Q: What is the target, and where does the binder sit?

A: It is a bacterial 6,7-dimethyl-8-ribityllumazine synthase, an enzyme of riboflavin synthesis. A 63-residue minibinder lays its second and third helices across a mostly helical site, hydrophobic with polar edges. No binder here has been made or assayed; structures and outcomes alike are predictions.

Q: Here is the target: MSLLPTRISILAAEFNKSIIDTMISEAQKTAREAGITDIRVIKVAGCYEIPLIAELELSQSDTGIVVALGYIERGETLHGEVMGNVVHQALVQLQLKHRKPVGIGIIGPGATEEQAQARKVDYAQAAVRASLKNWSLLQGSQKKS

And the starting binder: GEPFDFDKVRELFESDDPTAKLMGLLAAAKYAIRFSDENGLSDDEFREIMDTIFAMYAEALSN

Predicted starting complex, target first:
Amino acid sequence: MSLLPTRISILAAEFNKSIIDTMISEAQKTAREAGITDIRVIKVAGCYEIPLIAELELSQSDTGIVVALGYIERGETLHGEVMGNVVHQALVQLQLKHRKPVGIGIIGPGATEEQAQARKVDYAQAAVRASLKNWSLLQGSQKKS
Amino acid sequence: GEPFDFDKVRELFESDDPTAKLMGLLAAAKYAIRFSDENGLSDDEFREIMDTIFAMYAEALSN
């Protein structure tokens, strides 16, 4: 039994390319430093598109972890808050359905670009590290036969 | 303006599969946002639509 997943799939919503490209790079670096060699990066149009692709990736036996990266900016309407609500709910439910960690590195809703620039590295690193911690906990608890 | 089409939303929750209903909720939220933008809805009008969508989703899950 390996304490590391075979693959981490990074799903990144392409809004604000500067922020998201940094988050992808930091997530890849963090995963590699933890010893993961099979890292897939899939770019999607926006945060609403993450849950469907996460379902498909989590359904693959080799995919142990999904890491979701995105930025929901502060806007003048409630649209970002609704997006954050439904997308986060979907990712949590998919994690439970598949019993595989989904690391959530989605900045916002309600974050200004300045706040997102300040948080992008930490959010990407934390999403990977939290998902790897959960993977280890899941393997350890089920492995004790 | 035209009223919001809740029958279209209801169709998104018709599958017996909970994952399909969840994807339906995402689709319903996108539809509501597009409708809100096209019709210039206030936050209160949009919130009312979303509250109704969430109630419909909860009802669909309880069946």
């Amino acid at each position: 039994m390996s304490l590391l997943p075979t693959r981490i799939s990074i799903l990144a919503a392409e809004f604000n390319k500067s922020i998201i490209d940094t988050m992808i790079s930091e997530a890849q670096k963090t995963a590699r430093e933890a010893g993961i060699t099979d890292i897939r990066v899939i770019k999607v149009a926006g945060c609403y598109e993450i849950p469907l692709i996460a379902e498909l990736e989590l359904s693959q036996s080799d995919t142990g972890i999904v890491v979701a990266l995105g930025y929901i900016e502060r806007g003048e309407t409630l649209h970002g808050e609704v997006m954050g609500n439904v997308v986060h709910q979907a990712l949590v439910q998919l994690q439970l359905k598949h019993r595989k960690p989904v690391g959530i590195g989605i900045i916002g809703p309600g974050a200004t670009e300045e706040q997102a620039q300040a948080r992008k590295v930490d959010y990407a690193q934390a999403a990977v590290r939290a998902s790897l911690k959960n993977w280890s906990l899941l393997q350890g608890s089920q492995k004790k036969s | 303006g035209e009223p919001f089409d809740f029958d279209k939303v209801r169709e998104l929750f018709e599958s017996d599969d909970p994952t399909a209903k969840l994807m339906g909720l995402l689709a319903a939220a996108k539809y509501a946002i597009r409708f809100s933008d096209e019709n210039g809805l206030s936050d209160d009008e949009f919130r009312e639509i979303m509250d109704t969508i969430f109630a419909m989703y909860a009802e669909a899950l309880s069946n």

Each mutant builds on the best design so far, the template. Is K30R positive, negative or null for affinity?

A: Negative, by prediction. The binder's Lys30, in helix 2, rests on target Tyr48 and forms a salt bridge with Glu49. Arginine keeps the charge, yet this mutant cannot be placed reliably.

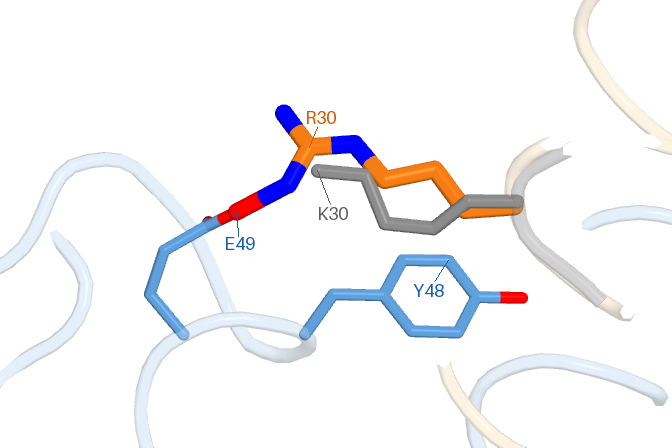
K30R beside target Tyr48 and Glu49, with the old side chain gray, the new orange and target residues blue. Dashes in these pictures mark polar contacts in a single prediction; the discussion ignores those that don't recur across predictions.

Q: Would P18N with F54Y bind less well than the template?

A: No, it is predicted to bind better, and becomes the template. Binder position 18 has no lasting contact either way. In helix 3, Tyr54 adds a hydroxyl and keeps phenylalanine's contact with target Val86, while binder Leu26 gains target Ala90. Neither change can be credited alone.

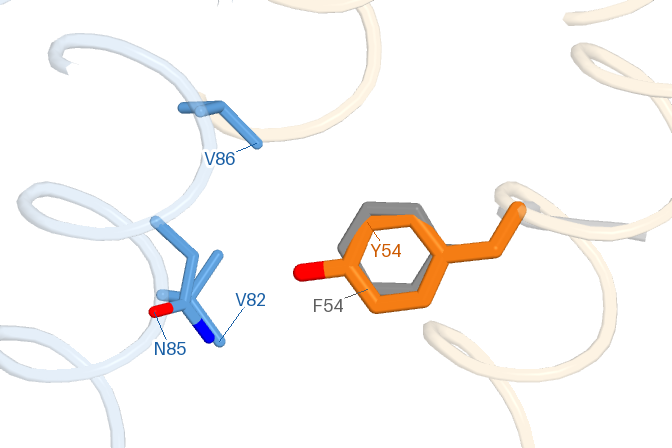
F54Y with target Val82, Asn85 and Val86.

Q: Can I make L26M without losing binding?

A: No, predicted binding drops sharply. The binder's Leu26, in helix 2, nestles among target Tyr48, Pro51, Val86, Val87 and Ala90. Methionine yields no dependable complex, suggesting that this hollow prefers a compact, branched side chain.

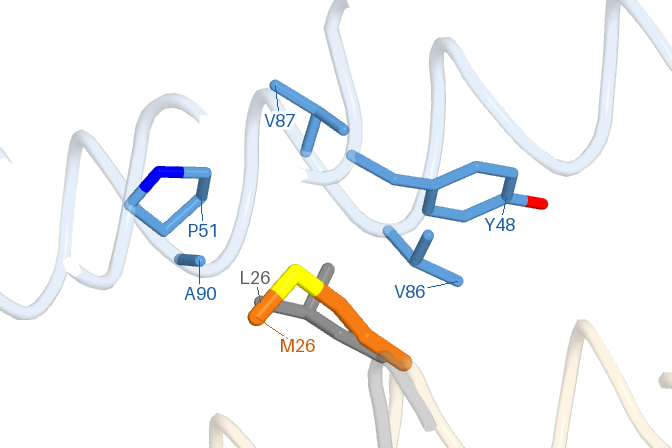
L26M among target Tyr48, Pro51, Val86, Val87 and Ala90.

Q: Your verdict on K30R with S36A: tighter, looser or the same?

A: Looser, as modelled. Here the binder's Arg30 retains both target Tyr48 and the Glu49 salt bridge, but Ala36 lacks the hydroxyl that hydrogen-bonds to target His79. K30R also loses alone, so that missing bond need not be the cause.

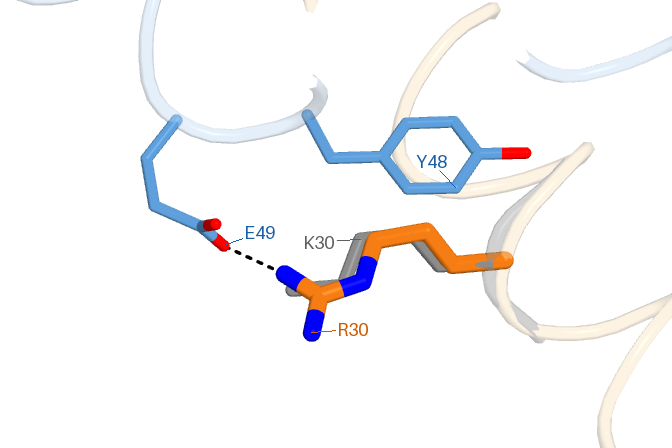
K30R with target Tyr48 and Glu49.

Q: Would D43A raise or lower binding?

A: It is expected to lower it. The binder's Asp43, in helix 3, lies against target Leu78, which alanine hardly reaches. The hydrogen bond from binder Ser36 to target His79 also disappears, so aspartate may help seat this edge.

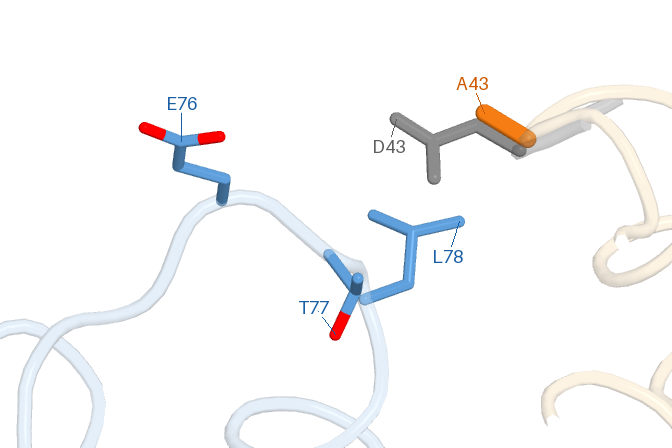
D43A near target Glu76, Thr77 and Leu78.

Q: Is L22K an upgrade?

A: No, it is a large predicted downgrade. The binder's Leu22, in helix 2, covers target Ala90 and Gln93, and with lysine no convincing arrangement emerges. A charge may be costly so near the hydrophobic patch.

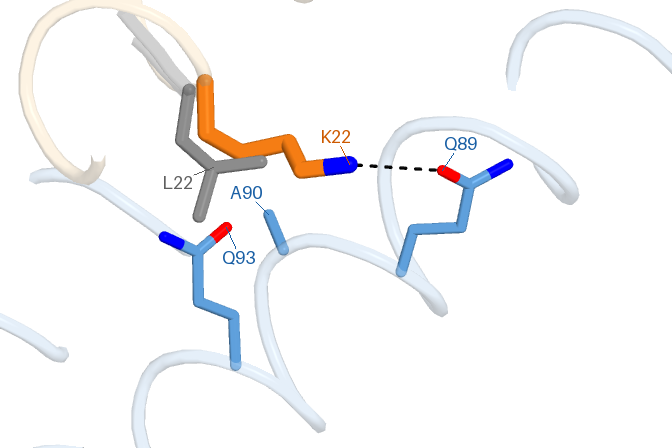
L22K facing target Gln89, Ala90 and Gln93.

Q: How do you rate T19E with L26W for affinity?

A: Strongly negative, as computed. The binder's Thr19 touches target Glu55 and hydrogen-bonds to Lys97, whereas the mutant has no reliable placement. Glutamate might repel Glu55, and tryptophan might overfill Leu26's hollow, but the effects cannot be separated.

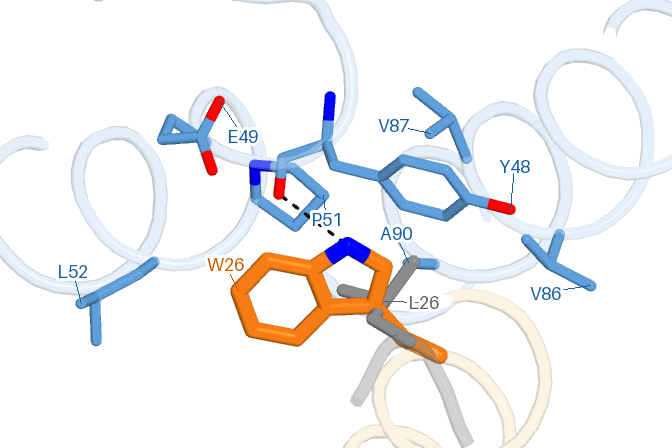
L26W amid target residues including Tyr48, Pro51, Val86 and Val87.

Q: Would M23F with K30Q bind less well than the template?

A: No, predicted binding improves, and both changes carry forward. The binder's Phe23 keeps methionine's contacts with target Pro51 and Leu52, exchanging Leu94 for Glu55. Gln30 stays on target Tyr48 without the salt bridge. Binder Tyr54 gains a hydrogen bond to target Asn85, while binder Ala29 leaves Tyr48 and Ser36 loses its bond to His79. Either change could be responsible.

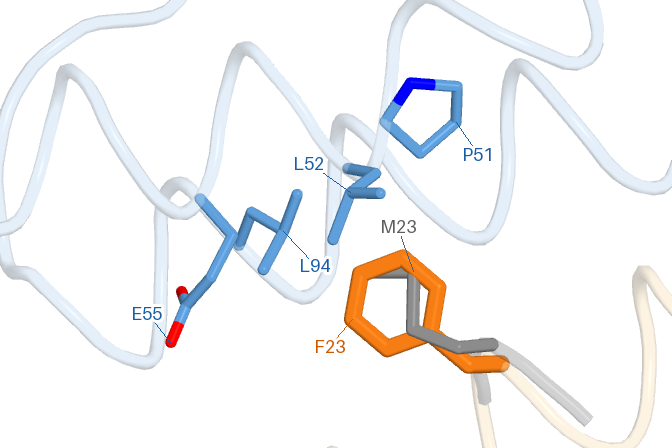
M23F with target Pro51, Leu52, Glu55 and Leu94.

Q: Can I introduce F23Y and R47E without losing binding?

A: No, expect a steep drop. The complex becomes uncertain. A hydroxyl on binder residue 23 may be hard to bury beside target Pro51 and Leu52, while R47E shortens a side chain lying on target Leu78 and reverses its charge.

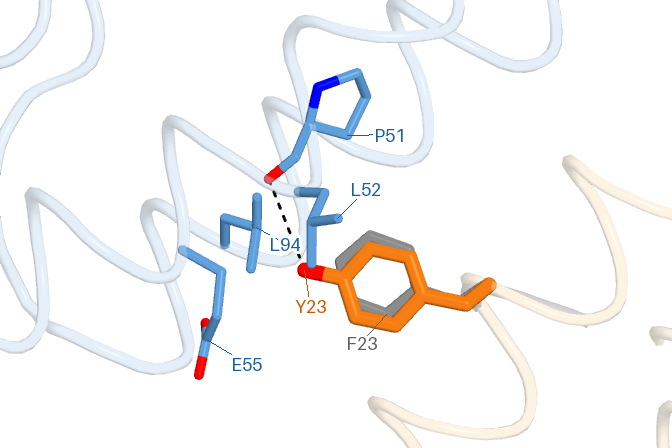
F23Y with target Pro51, Leu52, Glu55 and Leu94.

Q: Is T19F tighter, looser or the same?

A: Much looser, by prediction. The binder's Thr19 hydrogen-bonds to target Lys97; phenylalanine instead spreads over Glu55, Gln93, Leu94 and Lys97, and binder Ala29 regains target Tyr48. The added contact does not help, perhaps because a bulky ring suits this largely polar edge poorly.

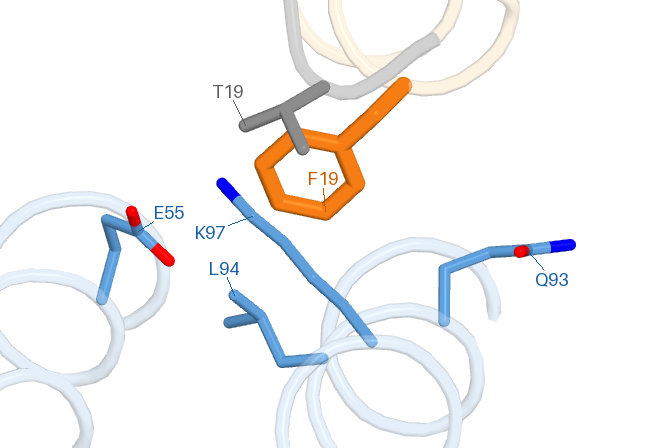
T19F among target Glu55, Gln93, Leu94 and Lys97.

Q: Would Q30F with R47Y raise or lower binding?

A: Lower it greatly, the prediction says. The binder's Gln30 and Arg47 lean on target Tyr48 and Leu78 respectively. With rigid rings replacing both flexible polar chains, no trustworthy fit appears, and either ring could be responsible.

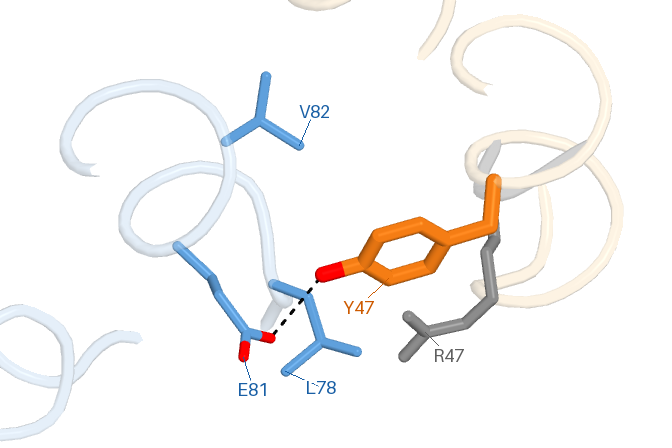
R47Y near target Leu78, Glu81 and Val82.

Q: Is L22G an upgrade?

A: Yes, a predicted upgrade, and the new template. The binder's Leu22 contacts target Ala90, Gln93 and Leu94, while glycine only grazes Ala90. Binder Thr19, Leu25 and Leu26 pick up target Leu94, Gln89 and Tyr48 respectively, although Thr19 loses its hydrogen bond and binder Ile33 leaves Tyr48. Removing bulk may let helix 2 settle better.

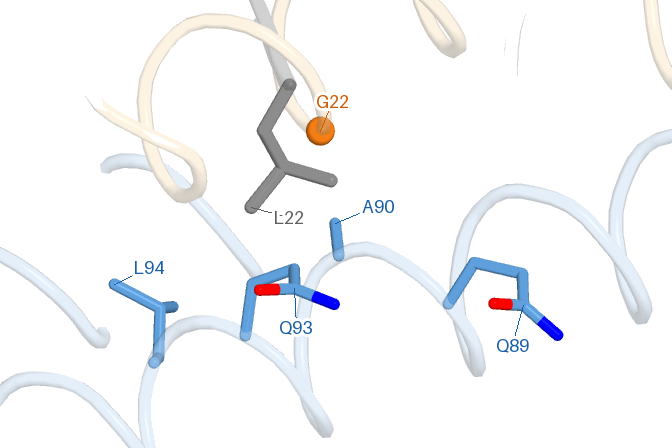
L22G facing target Gln89, Ala90, Gln93 and Leu94.

Q: Is T19F with Q30R positive, negative or null?

A: Strongly negative for predicted affinity. In the template, Thr19 meets target Leu94 and Lys97, and Gln30 meets target Tyr48; the mutant's placement is unresolved. Both new residues also fare poorly in earlier templates.

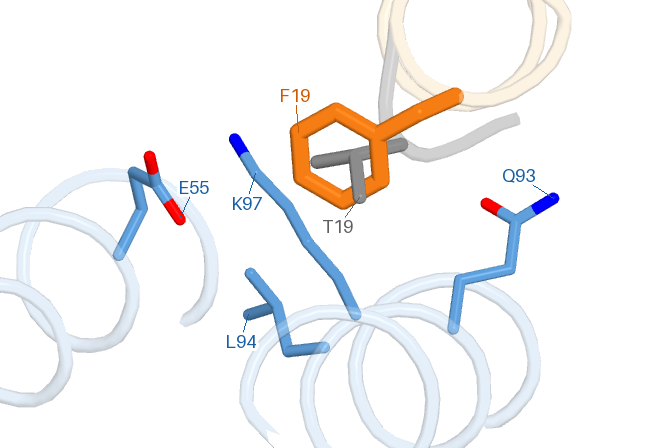
T19F with target Glu55, Gln93, Leu94 and Lys97.

Q: Would T19F alone bind less well than this template?

A: Yes, far less well, as modelled. No dependable complex forms even with binder Gln30 retained. Thr19 has no hydrogen bond to lose here, which points toward the ring's bulk or character.

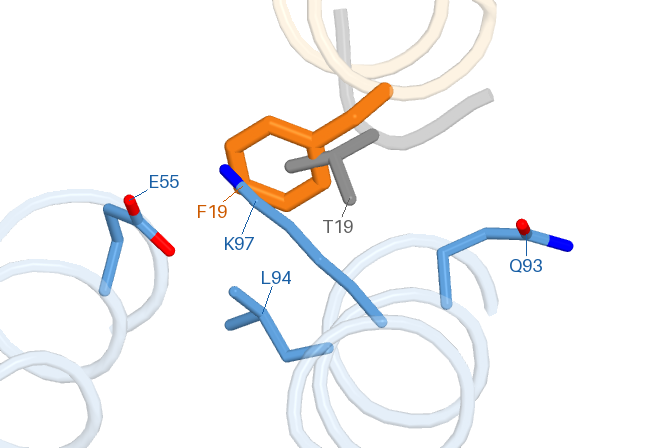
T19F beside target Glu55, Gln93, Leu94 and Lys97.

Q: Can I combine D43M and Y54H without losing binding?

A: No, computed binding falls heavily. The binder's Met43 still touches target Leu78. His54 keeps the hydrogen bond to target Asn85 and adds one to Gln89, though tyrosine's packing against Asn85 goes. These contacts do not explain so large a loss.

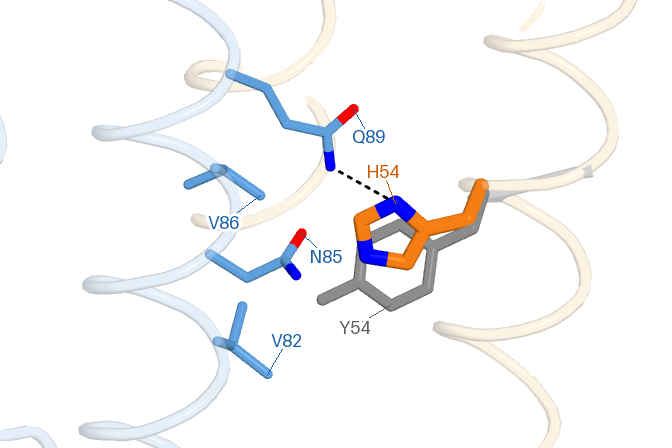
Y54H with target Val82, Asn85, Val86 and Gln89.

Q: Your verdict on F46M: tighter, looser or the same?

A: Tighter, by prediction, so it stays. The binder's Phe46, in helix 3, touches target Leu78, His79 and Val82; methionine keeps only Leu78. A flexible chain may fit more easily, but the contacts leave the gain unexplained.

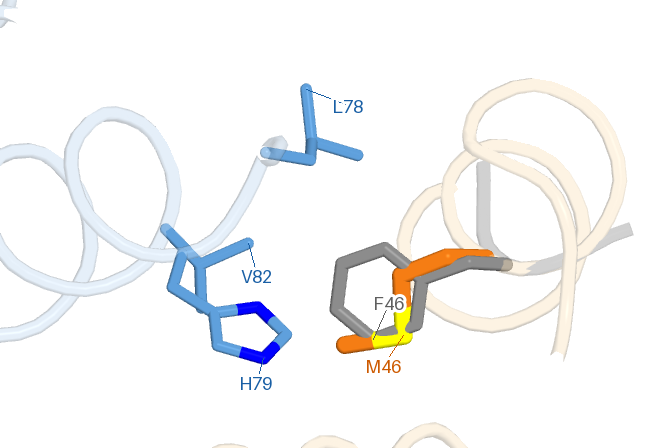
F46M beside target Leu78, His79 and Val82.

Q: Which design is best overall?

A: The one carrying P18N, L22G, M23F, K30Q, F46M and F54Y. It is predicted to bind far better than the start, with a confidently modelled interface.

Its sequence: GEPFDFDKVRELFESDDNTAKGFGLLAAAQYAIRFSDENGLSDDEMREIMDTIYAMYAEALSN

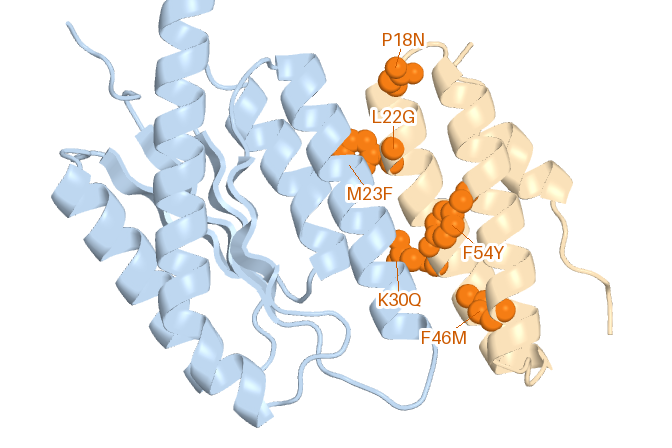
The final complex, target pale blue and binder pale orange, with side chains that differ from the start as orange spheres.

Q: What does this target want from a binder?

A: The predictions favor a hydrophobic core on helix 2: Leu26 in the hollow around target Pro51 and Val87, Phe23 against target Pro51 and Leu52, and Leu25 and Ala29 on target Val86. Nearby they favor small residues, threonine at 19 and glycine at 22. Glutamine serves at 30, at least alongside Phe23, without a salt bridge.

On helix 3, they favor Asp43, Met46 and Arg47 around target Leu78, Met50 on target Val82, and Tyr54 hydrogen-bonded to target Asn85.

They disfavor phenylalanine at binder position 19, lysine at 22, methionine at 26, arginine at 30 and alanine at 43. The other losing changes appear only in pairs, so their individual costs are uncertain. Overall, fit seems to matter more here than added contact.